The target was a DinB-like domain-containing protein from an unclassified Paenibacillus (possibly a single domain of it).

Target sequence: MMQSLTEETGDRKYSPGKWSIKEVLGHVADTERIMAYRMLCIARGDRTPLPGYDENEYMAGASFAASGLSDILKDYSAVRCSTLTLLRGIMEEAWLRTGTANNGLISARALAAIIAGHERHHIHIIQERYLSIV

Starting minibinder sequence: SNIDLLILDAYNVLKFIYEQDAKFLDEEDREDIENFKELKKKYEEYRKTGDKKIRDRIIELADILFESL

Modelled complex:
Amino acid sequence: MMQSLTEETGDRKYSPGKWSIKEVLGHVADTERIMAYRMLCIARGDRTPLPGYDENEYMAGASFAASGLSDILKDYSAVRCSTLTLLRGIMEEAWLRTGTANNGLISARALAAIIAGHERHHIHIIQERYLSIV
Amino acid sequence: SNIDLLILDAYNVLKFIYEQDAKFLDEEDREDIENFKELKKKYEEYRKTGDKKIRDRIIELADILFESL
């Protein structure tokens, strides 16, 4: 699906005030990096409380609208590669370990599920709300 | 318990989608938003009571919401 996107389509918004497809994809990659970092810490048994973050502040700091879609997709793929190699190295017992992130108790397994579910959520939105507007 | 961890895991996924990431939700998502609000309320009650009926409602709501993702 994302391989068929173009630079023009990447700037598409389905409604005023919504992020463009490029911004959504950048957001998904940023989120995956953060969730993978939390997953790493918790799976390794590091119980240091992990901070929350503001996705709007990250978007403002990133300037994805000024980036090329191809560069955003390269970063998205690199993030996924890093996540997958981390996943392969986590032992079964480590998946059940918990820590604190954004003042909430969470397992390493839940963080992997957030990565998958968050991507699925946004892909459905892109397909149904951005790409269905013609 | 194992079931309690699974419920916590499900809650954390749905909370991220419907609270942290809520900017991307629209009128089309109204039913899912309402279902998550109920799930959150039930989860807070479950943490205090351990009531199995409340736990069963949480599971039912989570199934609905995960089908939507």

All structures and binding effects described here were model predictions, and experiments might show otherwise.

Once D9S and K23P were made together in the binder, the predicted interaction with the target was severely undermined. D9, in helix 1, had formed a hydrogen bond with target S107 and a salt bridge with R109 while resting against A110; serine only grazed S107 and A110. The loop residue K23 had lain against target W19 and hydrogen-bonded through its backbone to K18, whereas proline lay against E55 and N56. Binder L5 also lost target L96. This mutant alone could not separate the two replacements, and the starting design remained the parent sequence, the best design so far.

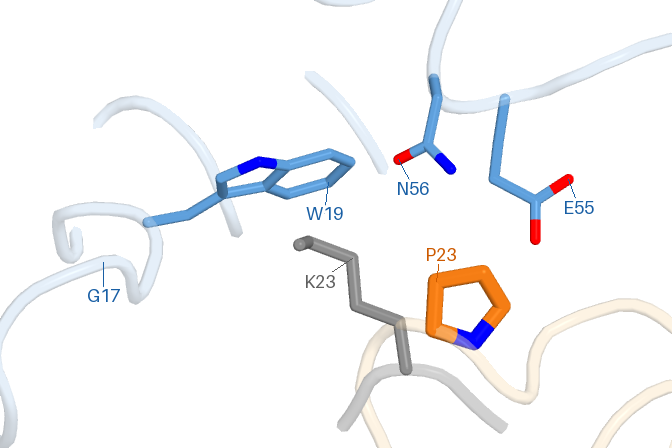
K23P near target G17, W19, E55 and N56, with the old side chain in gray, the new one in orange and target residues in blue. In every panel, a dashed line is a polar contact in that particular model; a bond that most other predictions lack is treated as absent in the text.

In the D9N/K23P mutant, the modelled bond with the target was far weaker than in the parent sequence. Asparagine kept the contacts with target S107 and A110 but, being neutral, formed no salt bridge with R109. Proline again left the target's K18 and W19, lying against E55, and binder L5 again lost target L96. Neither replacement was kept.

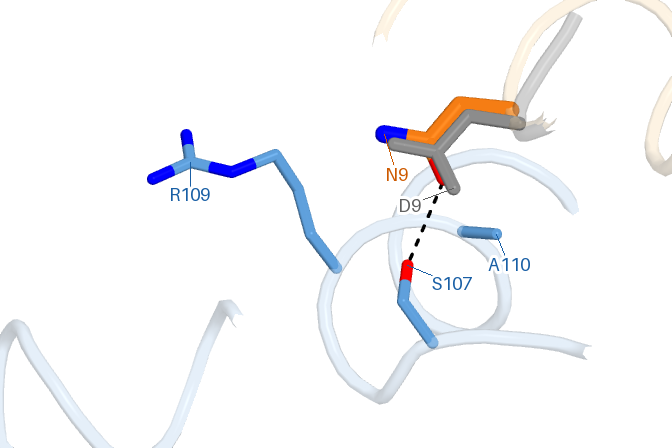
D9N with target S107, R109 and A110.

L25F was likely a setback for binding and was not retained. In the binder loop, L25 had only brushed target K18 and H121, and phenylalanine made fuller contact with H121. Other contacts shifted, however: binder Q20 switched its hydrogen bond from the target Y53 backbone to E55, binder F24 exchanged target H27 for I125, and binder L69 lost target H121. The ring may have gained its place at its neighbors' expense.

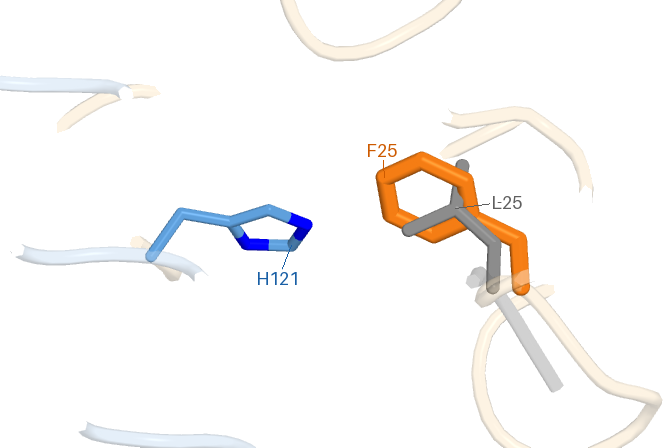
L25F with target H121.

The model suggested that D21Q left affinity for the target much lower than before. The binder's loop aspartate had hydrogen-bonded to target H27, H118 and H122, despite lying near the like-charged E55. Glutamine removed that charge pairing and still bonded to H27 and H118, but lost H122, while binder Q20 lost its bond to the target Y53 backbone. A short carboxylate apparently suited this histidine cluster better than a longer, neutral amide, and D21 was kept.

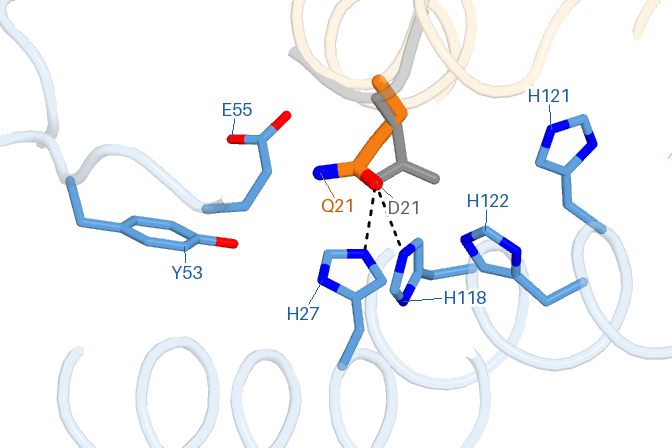
D21Q among target H27, Y53, E55, H118, H121 and H122.

Once L8F was made in helix 1, the computed interaction was weakened. Leucine had rested against target L105, whereas phenylalanine contacted I106. Binder N12 lost its hydrogen bond to the target L105 backbone, and binder L5 lost target L96. The bulkier ring probably disturbed how the helix sat along this strand, and the replacement was dropped.

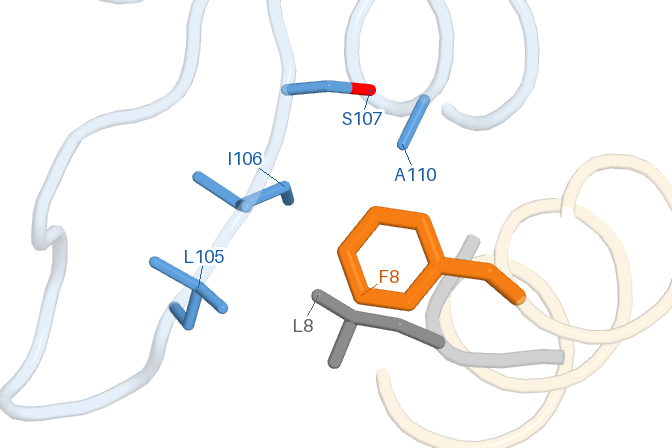
L8F beside target L105, I106, S107 and A110.

In the mutant carrying K23P alone, the predicted bond with the target was about as strong as in the parent sequence, which was retained. Proline gave up the contacts with target K18 and W19, only skimming K18, E55 and N56, and binder D26 lost its salt bridge to target K18. Because these losses were tolerated, the large declines in the earlier double mutants probably arose mainly at position 9, where both serine and asparagine lacked the charge to pair with target R109.

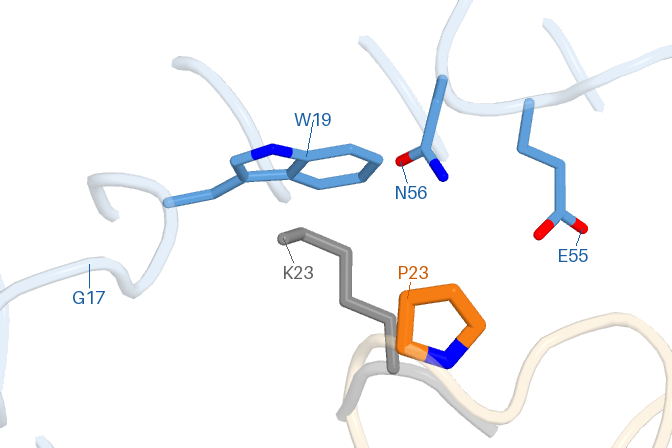
K23P near target G17, W19, E55 and N56.

L5V was likely detrimental to binding and was discarded. Leucine in helix 1 had made a hydrophobic contact with target L96, whereas valine only grazed R109. Although also nonpolar, valine was presumably too short to reach the target leucine.

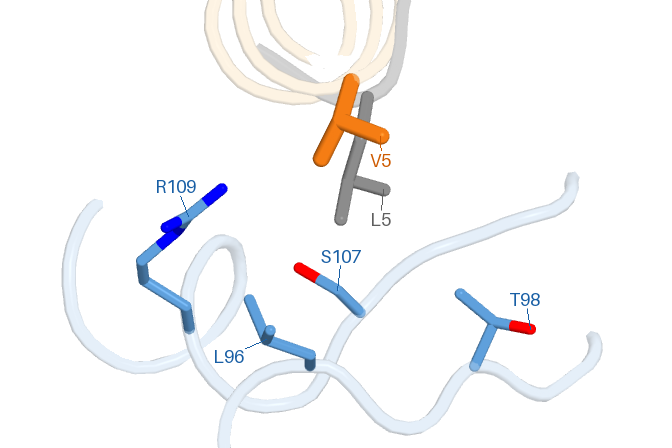
L5V with target L96, T98, S107 and R109.

The model suggested that D26F lowered affinity. This loop aspartate had formed salt bridges with target K18 and R129 and a hydrogen bond with Y14. Phenylalanine lay against those same residues and I125 but could offer neither charge nor hydrogen bonding. Nonpolar contact seemed a poor substitute beside these basic side chains, and D26 stayed.

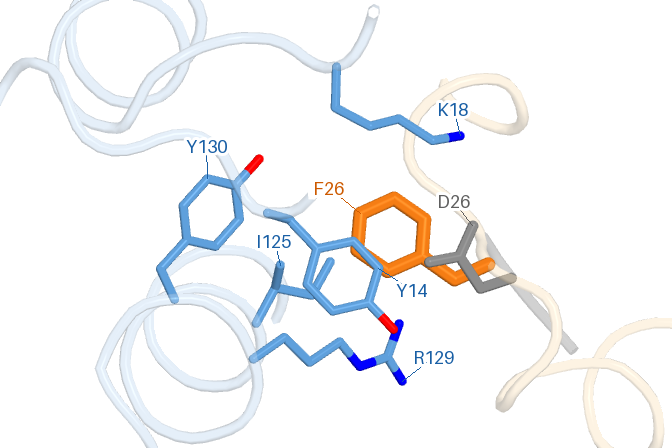
D26F with target Y14, K18, I125, R129 and Y130.

Once D9W and S68Q were introduced together, the predicted interaction was greatly impaired. The mutant could not be placed reliably on the target, so no new contacts could be assigned. D9 had engaged target S107, R109 and A110, whereas S68, in helix 3, had only brushed H124. A bulky, uncharged residue at position 9 was a plausible cause, but it was not isolated, and neither replacement was kept.

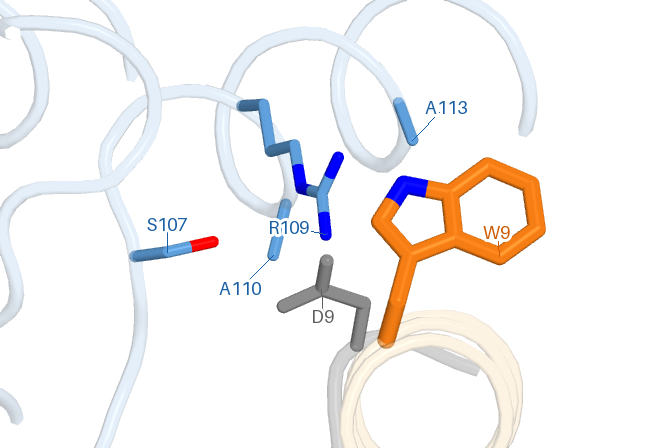
D9W with target S107, R109, A110 and A113.

In the N12S mutant, the modelled bond with the target was weaker than in the parent sequence. Asparagine in helix 1 had hydrogen-bonded to the backbone of target L105 and rested against I106. Serine preserved only the I106 contact, probably because its hydroxyl could not reach the strand backbone. N12 was retained.

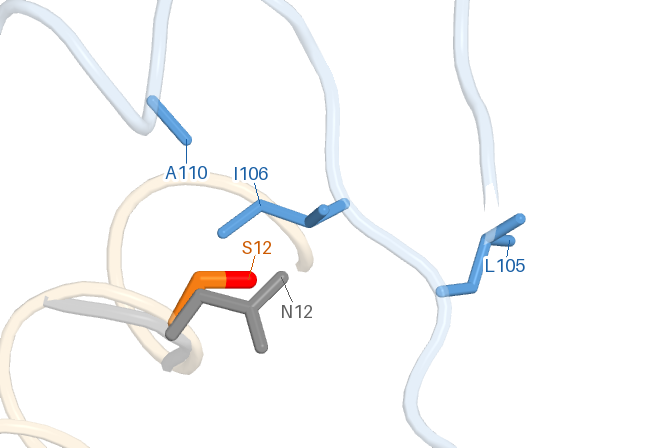
N12S with target L105, I106 and A110.

F16W was likely a major setback for binding. Phenylalanine in helix 1 had nestled among target T31, M35, I114 and H118. Tryptophan kept these partners and added Y53, but binder Q20 lost its bond to the target Y53 backbone, binder F24 traded target H27 for I125, and binder L69 lost target H121. The larger ring appeared to overfill the site and displace other residues, and it was not adopted.

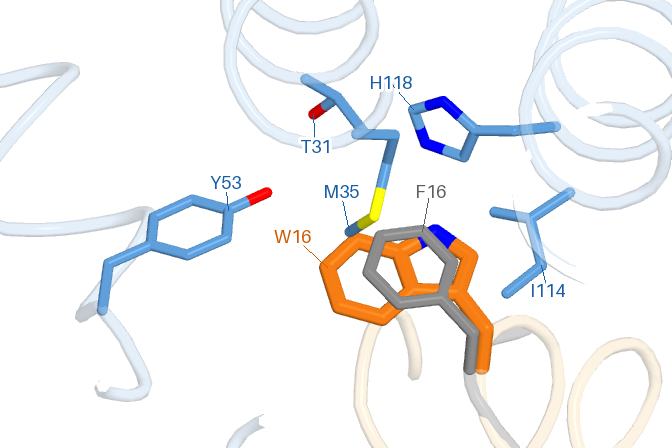
F16W among target T31, M35, Y53, I114 and H118.

The model suggested that L6F and I17R, both in helix 1, together raised affinity. L6 had only grazed target R109, and phenylalanine had no persistent target contact. Arginine preserved the contact of I17 with target H121 and added a hydrogen bond to the G117 backbone. Binder Q20 settled against target Y53, and binder F24 gained target Y14 and I125 while losing H27; binder V13 lost target A113 and I114. The new hydrogen bond may have helped, but neither replacement was tested alone. This mutant became the parent sequence.

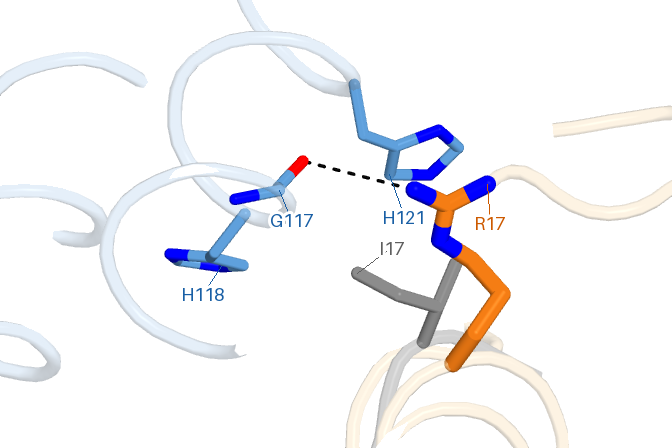
I17R with target G117, H118 and H121.

Once F24R was made in the new parent sequence, the computed interaction was severely weakened. The loop phenylalanine had contacted target Y14, W19, V24, H122 and I125, and its backbone had hydrogen-bonded to R129. Arginine retained only H122, and binder D21 no longer rested against target H118. A flexible, charged side chain seemed ill suited to this largely aromatic and aliphatic pocket, and F24 was kept.

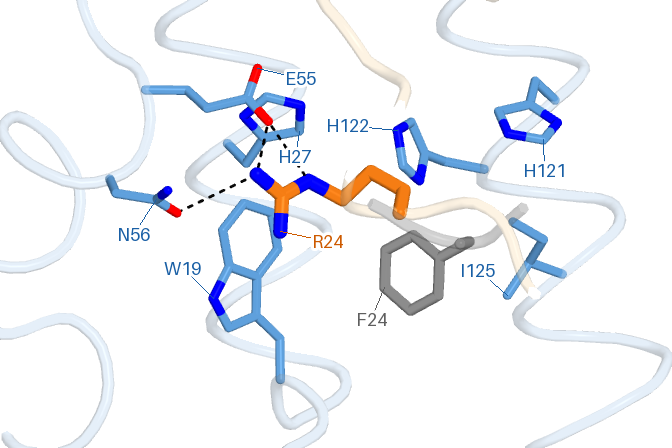
F24R with target W19, H27, E55, N56, H121, H122 and I125.

In the L8R mutant, the predicted bond with the target was much weaker than in the parent sequence. Arginine still lay against target L105, as leucine had, but binder L5 lost target L96, as with L8F. These contacts did not fully explain the size of the decline, although both replacements suggested that a compact, nonpolar side chain fitted best. L8 was retained.

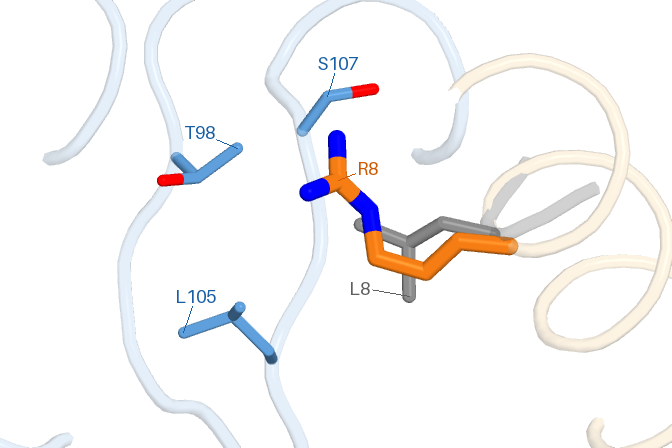
L8R with target T98, L105 and S107.

L5Q combined with the reversion R17I was likely a large setback for binding. Glutamine only skimmed target L96, S107 and R109, weakening the hydrophobic contact that leucine had made with L96. Isoleucine stayed against target H121 but could not hydrogen-bond to the G117 backbone. Binder V13 regained target A113 and I114, and binder E28 formed a salt bridge with target R129, evidently without compensating. The decline could not be assigned to either replacement alone, and both were dropped.

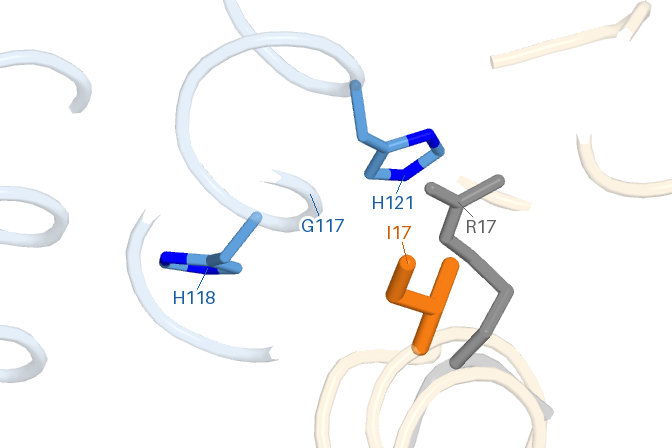
R17I with target G117, H118 and H121.

The model suggested that S68A left affinity about where it was. Neither serine nor alanine at this helix 3 position contacted the target consistently, in keeping with a neutral result. The parent sequence was unchanged.

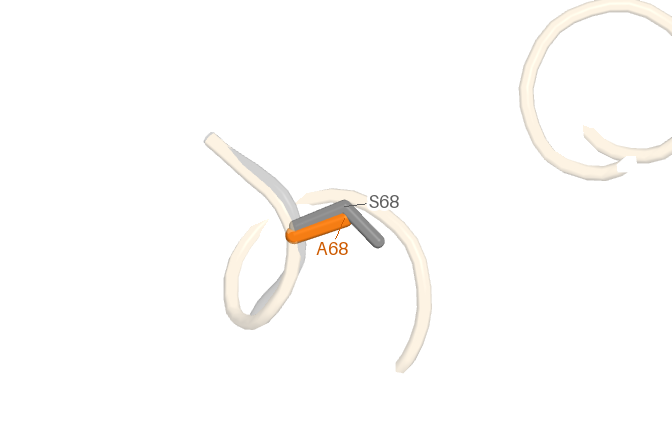
S68A, with no target residue close enough to be drawn.

Once D63K was made, the predicted interaction was strengthened. Neither the aspartate nor the lysine, in helix 3, had a persistent target contact, so the contacts did not explain the gain. Reversing the charge might have acted through longer-range electrostatics or the binder's own fold. The replacement was carried into the parent sequence.

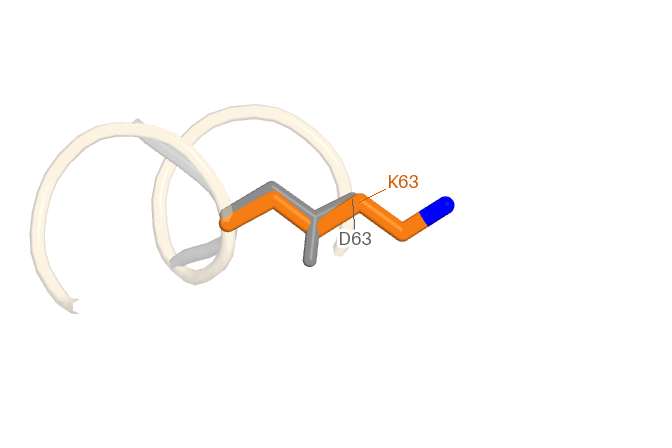
D63K, with no target residue near enough to be shown.

In the K23Y mutant, the modelled bond with the target was stronger than in the parent sequence. Lysine had lain against target W19 and hydrogen-bonded through its backbone to K18. Tyrosine rested against both residues and hydrogen-bonded to the backbones of G17 and W19. Its ring and hydroxyl probably gave it a closer hold on this target loop than lysine or proline had offered, and it was kept.

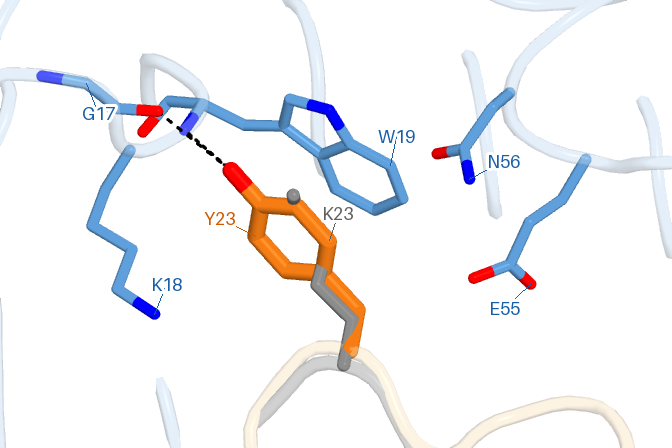
K23Y with target G17, K18, W19, E55 and N56.

The best design overall carried L6F, I17R, K23Y and D63K. It was predicted to bind far better than the starting design, with a confidently modelled interface.

Final minibinder sequence: SNIDLFILDAYNVLKFRYEQDAYFLDEEDREDIENFKELKKKYEEYRKTGDKKIRDRIIELAKILFESL

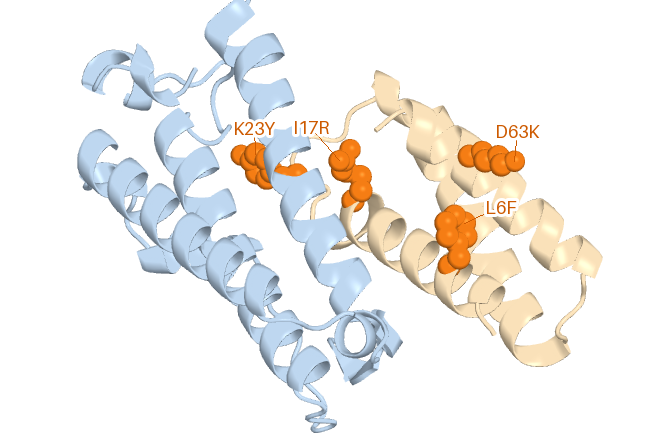
The final complex, with the target in pale blue, the binder in pale orange and side chains that differ from the start as orange spheres.

Taken together, the predictions favored an interface carried by the binder's helix 1 and the loop after it. Along the helix, they favored leucines at positions 5 and 8 against target L96 and L105, aspartate at 9 for target S107 and R109, asparagine at 12 for the target L105 backbone, and phenylalanine at 16 among target T31, M35, I114 and H118. Arginine at 17 reached the target G117 backbone, although its benefit was seen only together with F6, and glutamine at 20 bonded to the target Y53 backbone.

In the loop, the predictions favored aspartate at 21 for target H27, H118 and H122, tyrosine at 23 along target G17 to W19, phenylalanine at 24 in the pocket around target W19, V24 and I125, and aspartate at 26 beside target R129. Away from the interface, lysine at 63 was preferred for reasons that remained unclear. The predictions disfavored removing the negative charge at binder positions 9, 21 or 26, shortening the side chains at 5 or 12, placing arginine at 8 or 24, and adding aromatic bulk at 8, 16 or 25, where new contacts came with the loss of others.